The target was phosphohistidine phosphatase, with this sequence: MSAHHKKRLVLMRHAKADWPGGVADHERPLEERGHREAPLAGKWLLKHNIVPDFILCSSSLRTRQTCTWVCSELGEKAPTPKLEDGLYGASALRMLAVINHVPDTVTTLMVISHMPGVQDLAMHLASRDSNHDAYMDAATRFPTSGLTVLETEKPWAELDGQDARLTHFKVPRAH

The starting design was a 63-residue minibinder: MKVSYSMVVPEDVFEKYKEILEGATFVVVKLGFNLYYAHTDEEVFEKFMKESGVEVKYAKHEY

Here is the predicted structure of the unmutated complex.
Amino acid sequence: MSAHHKKRLVLMRHAKADWPGGVADHERPLEERGHREAPLAGKWLLKHNIVPDFILCSSSLRTRQTCTWVCSELGEKAPTPKLEDGLYGASALRMLAVINHVPDTVTTLMVISHMPGVQDLAMHLASRDSNHDAYMDAATRFPTSGLTVLETEKPWAELDGQDARLTHFKVPRAH
Amino acid sequence: MKVSYSMVVPEDVFEKYKEILEGATFVVVKLGFNLYYAHTDEEVFEKFMKESGVEVKYAKHEY
Repeated sequence: MSAHHKKRLVLMRHAKADWPGGVADHERPLEERGHREAPLAGKWLLKHNIVPDFILCSSSLRTRQTCTWVCSELGEKAPTPKLEDGLYGASALRMLAVINHVPDTVTTLMVISHMPGVQDLAMHLASRDSNHDAYMDAATRFPTSGLTVLETEKPWAELDGQDARLTHFKVPRAH
Repeated sequence: MKVSYSMVVPEDVFEKYKEILEGATFVVVKLGFNLYYAHTDEEVFEKFMKESGVEVKYAKHEY
């Protein structure tokens, strides 16, 4: 795949995490709701034929557990995720710097990370020709398990801002 | 670092209160339709709401 092919970026916030006492933030696990909702994101991706060939996942437990659920639903199509400490609690620009190093052979990149960076990055990259409802929804809220899909024809190294079309905003829920 | 607020703010409101909104803000992005996206911590959000008295679309985020 080359710079002439459309690339997709999936930005996902981890699923609902627990607040147990005595546990460091990095080690907070998903709670029961998070375990139920994370697989729905994977199902949604399959249904829409948005299957990542590369996954960057923050190193925290809650993002790793979210990632495991998504990959379980993707099945044999799932790539081996790459854990990135630099995504843990990352700002939008820090996340973008990590994305800028992704090889240009990757055509569908998924990033599983945290607020506020995940929302801020989606809004930073979204071009004026984005899907209006998805764009405005993502601007006002980004709940746990929420994801955006953005499209670009730029190399990953050249993504900079307002240069990806936001096509979807999805909050997977059982009901 | 446990709570933040994202807001969609009309351009005229943003310009009037931008010194507050740009102080300790994670991101400010100019949207279309004469709107701004601002994502702030709780202190900036509360100061903006108190001083402006303006109702804007916003969401509280806990993480």

Every structure and ranking here came from a prediction of the interface, and none was checked by experiment.

Round 1 changed K to R at position 30, in the binder's second strand, where the lysine had only grazed target Q162. The design ranked better and became the parent, the one on which further mutations were made. R30 formed a hydrogen bond to Q162, but through its backbone, so the contacts did not explain why the arginine side chain helped.

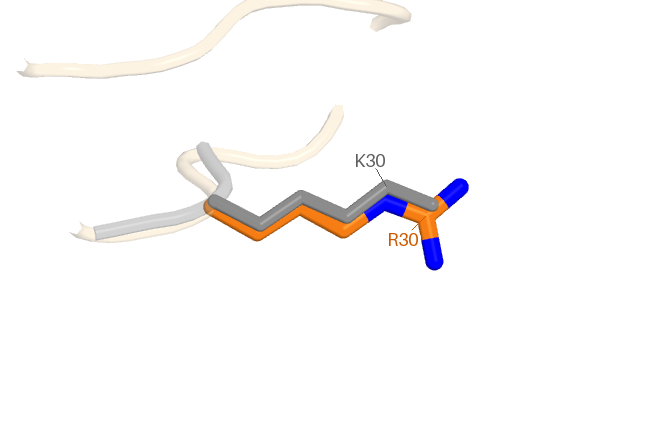
K to R at position 30, with the old side chain gray and the new one orange; target residues are blue in close-ups, but none is near enough to be drawn here. The close-ups each come from a single predicted structure, whose polar contacts are dashed; some don't hold up in repeat predictions, and the text doesn't count them.

Round 2 tried V to D at position 27, a second-strand valine that rested against target D120. This ranked far worse and was dropped. The variant could not be placed on the target with confidence. A likely reason was repulsion, since the mutation put one negative charge beside another.

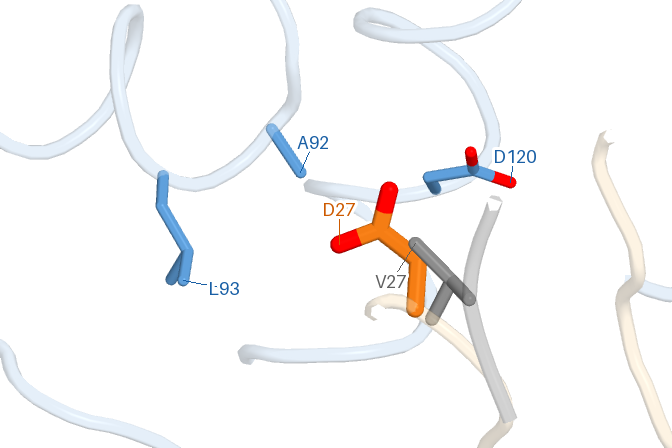
V to D at position 27, laid onto the parent's pose, with target A92, L93 and D120.

Round 3 paired L to V at position 31 with A to T at position 59. The leucine had leaned on target Y135 and hydrogen-bonded to it through the binder's backbone, while the alanine lay against target R141. The pair ranked about level with the parent and was not kept. V31 only brushed target R128 and Q162, and T59 bonded to the backbone of target T140. Binder F26 moved from target P116 to A92, D120 and H124, while binder V27 and V29 left target D120 and M123. The binder seemed to have shifted into a different but comparable fit.

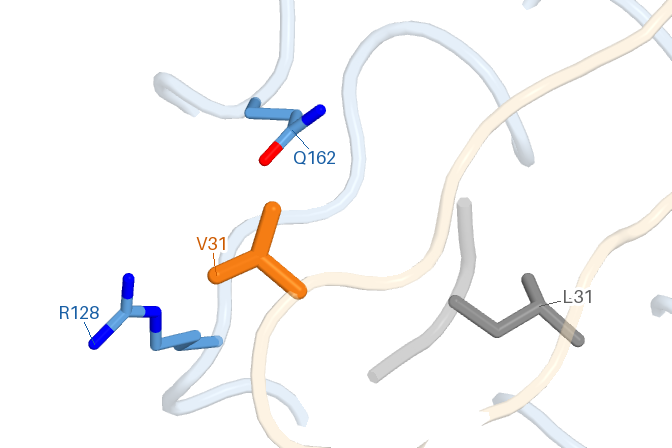
L to V at position 31, with the old binder laid onto the new pose, beside target R128 and Q162.

In round 4 the mutations were D to S at position 41 and Y to H at position 63. The aspartate sat in a loop with no lasting target contact, and the tyrosine, at the binder's C terminus, touched target M115 and P116. The result ranked far better, and both mutations were carried forward. H63 kept that packing, hydrogen-bonded to the backbone of M115, and used its own backbone to bond to target R28. Binder L31 and H61 gained contact with target A139 and F142, respectively, although H61 lost its bond to target Q119 and binder L35 loosened from target M136. Since S41 still had no steady partner, the compact, polar histidine ring was the likelier cause, but it was not tested alone.

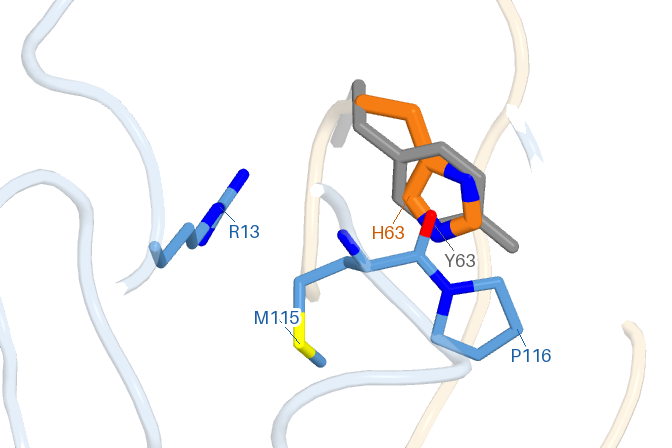
Y to H at position 63, with target R13, M115 and P116.

Round 5 changed F to I at position 33, a loop residue whose ring lay against target H132. It ranked worse, so the phenylalanine stayed. I33 found no consistent contact, though binder H39 picked up target M115. Presumably the shorter, branched side chain could not reach H132 as a broad aromatic ring could.

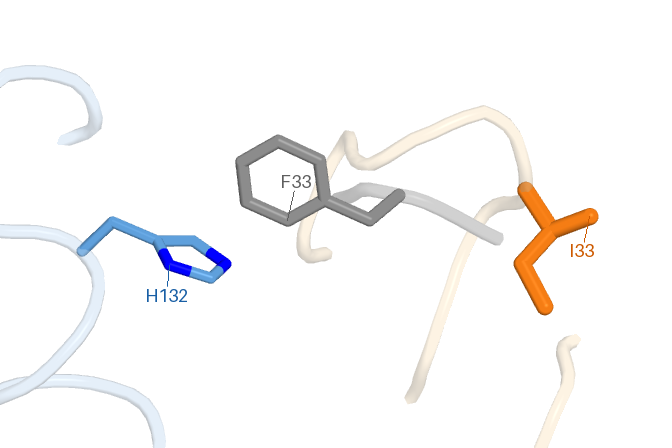
F to I at position 33, with target H132.

Round 6 returned to the C terminus with H to N at position 63, where the histidine engaged target R28, M115 and P116. The variant ranked far lower and was discarded. No reliable pose emerged. Asparagine can also form hydrogen bonds, which suggested that polarity was not enough and that the ring's shape or reach mattered too.

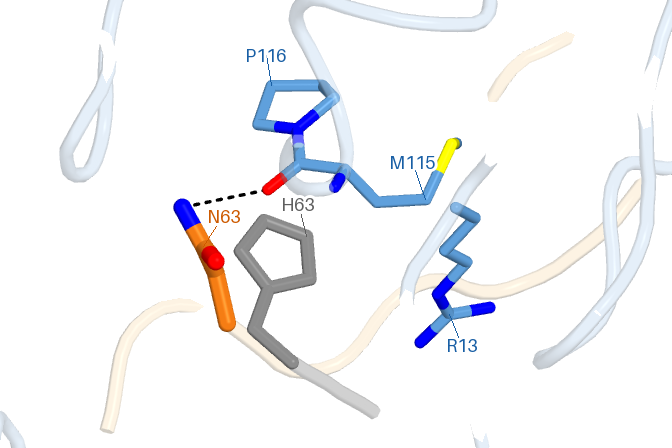
H to N at position 63, with target R13, M115 and P116.

Round 7 combined F to Y at position 26 with L to Q at position 35. The phenylalanine had rested on target P116, and the leucine, in the third strand, skimmed target M136. Together they ranked far worse, and the parent stood. Each new residue touched what the old one had, but elsewhere binder S6 lost its bond to the backbone of target T140, and binder L31 and H61 came away from target A139 and R141. The local contacts did not reveal which mutation was responsible.

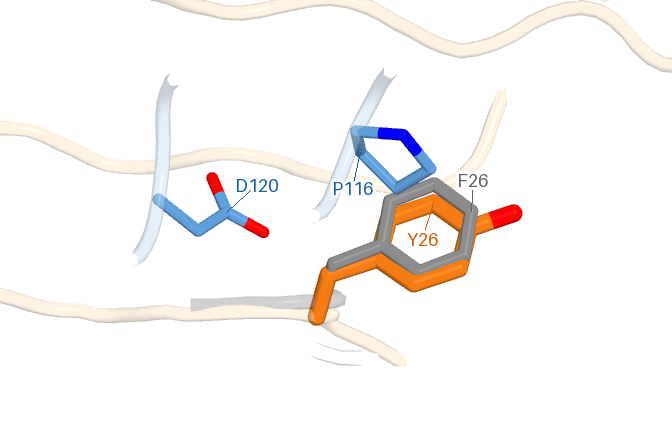
F to Y at position 26, with target P116 and D120.

Round 8 brought V to H at position 8 and H to M at position 61. The valine, in the first strand, touched target A139, and the histidine, in the fourth, nestled among target M115, R141 and F142. This design ranked far lower and was set aside. H8 contacted target A139 and T140 and bonded to the A139 backbone, but M61 retained only M115. Binder S6 lost its hydrogen bonds to target Q119 and T140, and binder F26 left target P116. Extra bulk at position 8, the missing ring at 61, or both may have unsettled the fit.

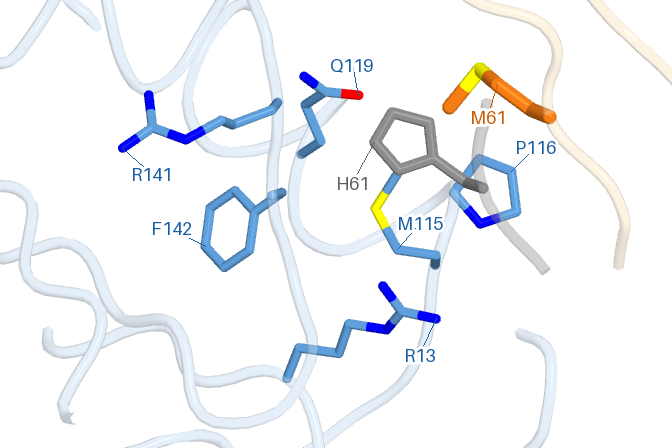
H to M at position 61, with target R13, M115, P116, Q119, R141 and F142.

Round 9 tried V to H at position 27 along with N to G at position 34. The valine lay against target D120, while the asparagine, in a loop, had no regular partner on the target. The combination ranked far higher and became the parent. H27 kept the D120 contact and extended to target H124, both packing and hydrogen-bonding there. Binder F33 added target Y135, and binder H39 added target M115. Histidine plausibly suited this polar helix surface because it offered reach and hydrogen bonding without aspartate's negative charge. G34 made no steady contact, but it may have helped the loop position F33, so the credit could not be divided.

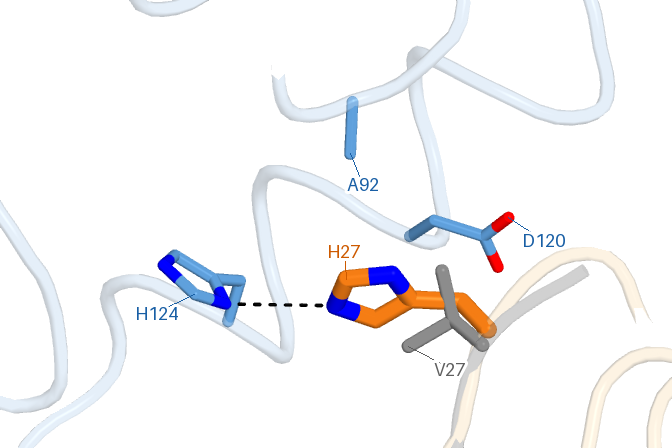
V to H at position 27, with target A92, D120 and H124.

Round 10 changed H to V at position 27 and L to E at position 31. The histidine had engaged target D120 and H124, and the leucine target Y135 and A139. The design ranked worse, and neither mutation was retained. V27 had no stable contact, and E31 instead made a backbone hydrogen bond to target R128. Binder V29 and F33 lost target M123 and H132, binder F26 slid from target P116 to A92 and D120, and binder V8 gained target M136. A charge probably fitted poorly on the leucine's nonpolar patch, though removing H27 could also have explained the drop.

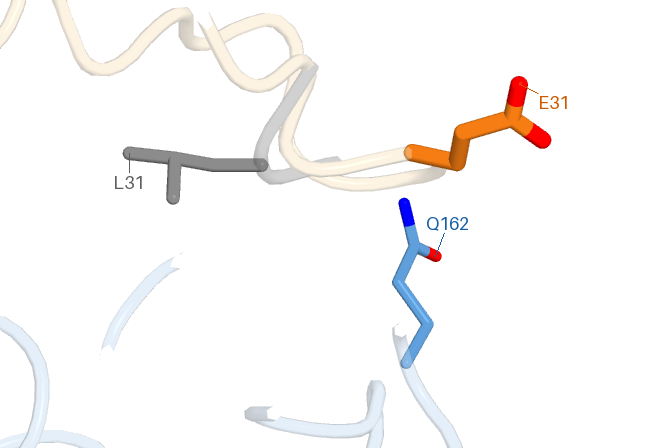
L to E at position 31, with the old binder laid onto the new pose, beside target Q162.

Round 11 took F to Y at position 26 by itself, altering the ring that sat on target P116. The ranking was essentially unchanged, and the parent was kept. Y26 met P116 just as before, so the added hydroxyl appeared to matter little. That pointed to Q35, or the combination, as the trouble in round 7, although the parent had changed since then.

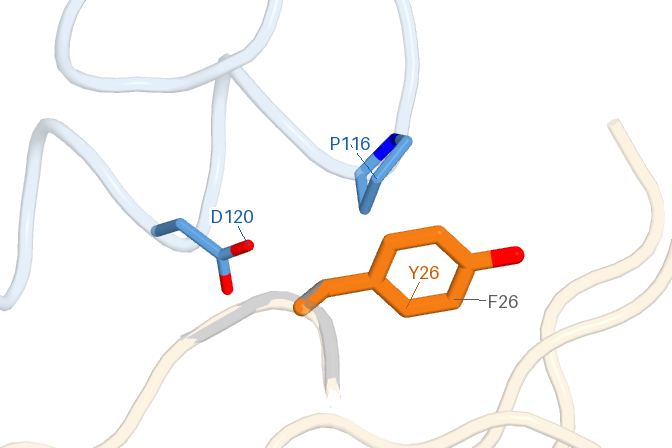
F to Y at position 26, with target P116 and D120.

Round 12 made the mutation H to N at position 39. This third-strand histidine touched target M115, P116 and D120 and hydrogen-bonded to target Q119 and D120. The variant ranked about the same and was not adopted. N39 held on to D120 alone, keeping both packing and bonding, while binder H61 gained a bond to the backbone of target F142. Perhaps D120 was the partner that mattered most, or the new bond offset the losses.

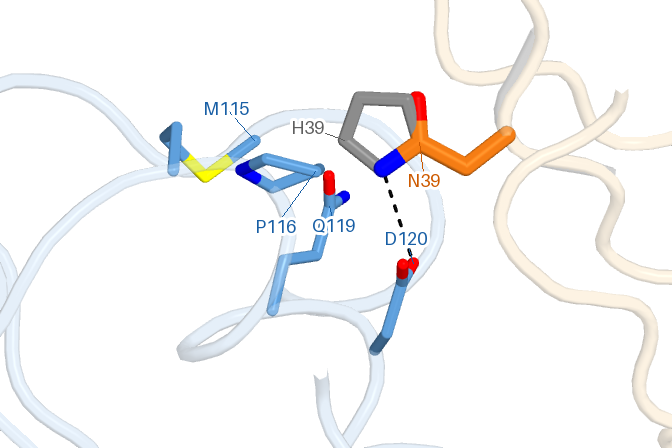
H to N at position 39, with target M115, P116, Q119 and D120.

In round 13 came H to W at position 61, the site bordered by target M115, R141 and F142. It ranked far worse, leaving the parent in place. The prediction gave no dependable arrangement of the complex. Tryptophan's double ring was probably too large for the space that histidine had occupied.

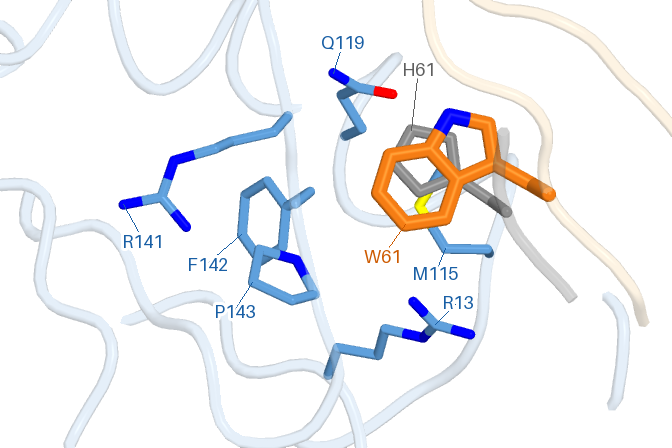
H to W at position 61, with target R13, M115, Q119, R141, F142 and P143.

Round 14 joined L to E at position 31 with H to L at position 63. The leucine had covered target Y135 and A139, and the histidine had lain on target M115 and P116 with hydrogen bonds to target R28 and M115. The pair ranked far lower and was dropped. E31 only grazed target R128 and Q162, and L63 preserved the packing but not the bonds. Binder V29 lost target M123, binder V8 moved from target A139 to M136, and binder S6 switched from the backbone of target T140 to that of A139. Either mutation could have contributed, one by giving up nonpolar contact and the other by giving up hydrogen bonds.

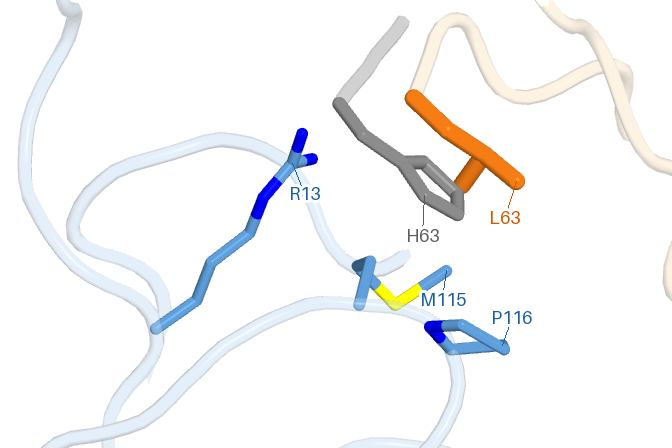
H to L at position 63, with target R13, M115 and P116.

Round 15 changed S to L at position 6, where the first-strand serine hydrogen-bonded to target Q119 and the backbone of target T140. The design ranked far worse, so the serine remained. L6 merely pressed against T140, and binder V8, A59 and H61 lost target A139, R141 and F142, respectively. Leucine had no hydroxyl to offer, and its bulk likely pushed the neighboring contacts apart.

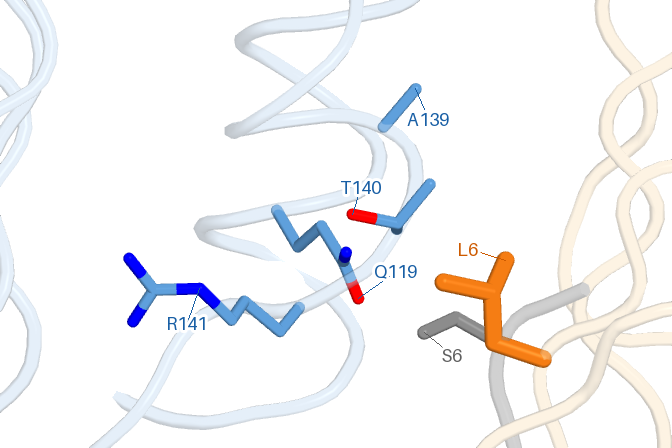
S to L at position 6, with target Q119, A139, T140 and R141.

Round 16 tried L to K at position 35, which had only a glancing contact with target M136. It ranked roughly even with the parent and was not carried forward. K35 touched M136 just as lightly, suggesting a peripheral site that could tolerate a charge. Loss of a nonpolar side chain here was therefore an unlikely explanation for round 7, which remained unresolved.

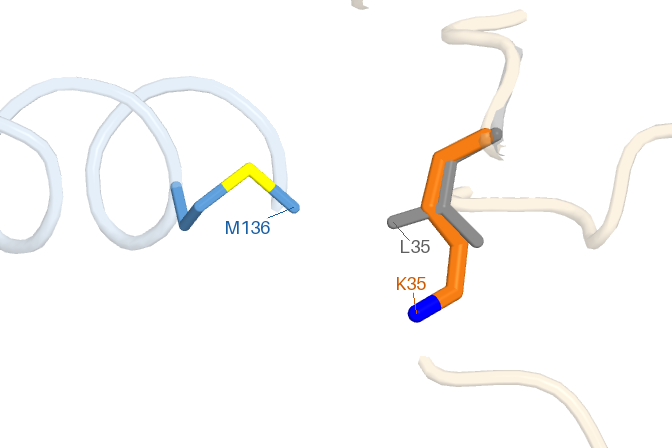
L to K at position 35, with target M136.

The best design overall came from round 9. It ranked far better than the start, had a confidently predicted interface, and carried the new residues H27, R30, G34, S41 and H63.

Its sequence was: MKVSYSMVVPEDVFEKYKEILEGATFHVVRLGFGLYYAHTSEEVFEKFMKESGVEVKYAKHEH

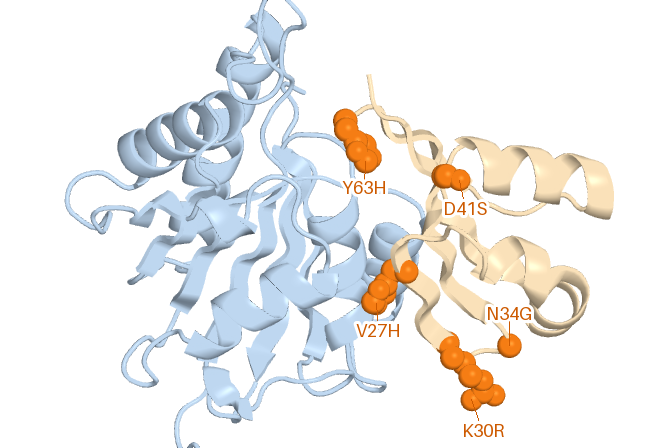
The whole final complex, with the target pale blue, the binder pale orange, and side chains that differ from the start as orange spheres.

So what did this target want from a binder? The predictions favored a sheet presenting polar side chains to target Q119, D120 and H124. That meant a small hydrogen-bonding serine at binder position 6, histidine at 27, and histidine or asparagine at 39. Binder Y37 also bonded to Q119 and D120, though it was never varied. Near the C terminus, histidine was the preferred residue among those tried at both 61 and 63, where compact rings fitted around target M115.

Around these, the predictions favored nonpolar packing: phenylalanine or tyrosine at binder position 26 on target P116, leucine at 31 on target Y135 and A139, and phenylalanine at 33 on target H132 and Y135. Binder V8, V29 and A59 filled in against target A139, M123 and R141, and arginine outranked lysine at position 30. The predictions argued against an acid at 27 beside target D120, bulky replacements at 6 or 61, and giving up the ring at 33 or 63. They probably also disfavored glutamate at 31, although that mutation was only ever tested alongside another.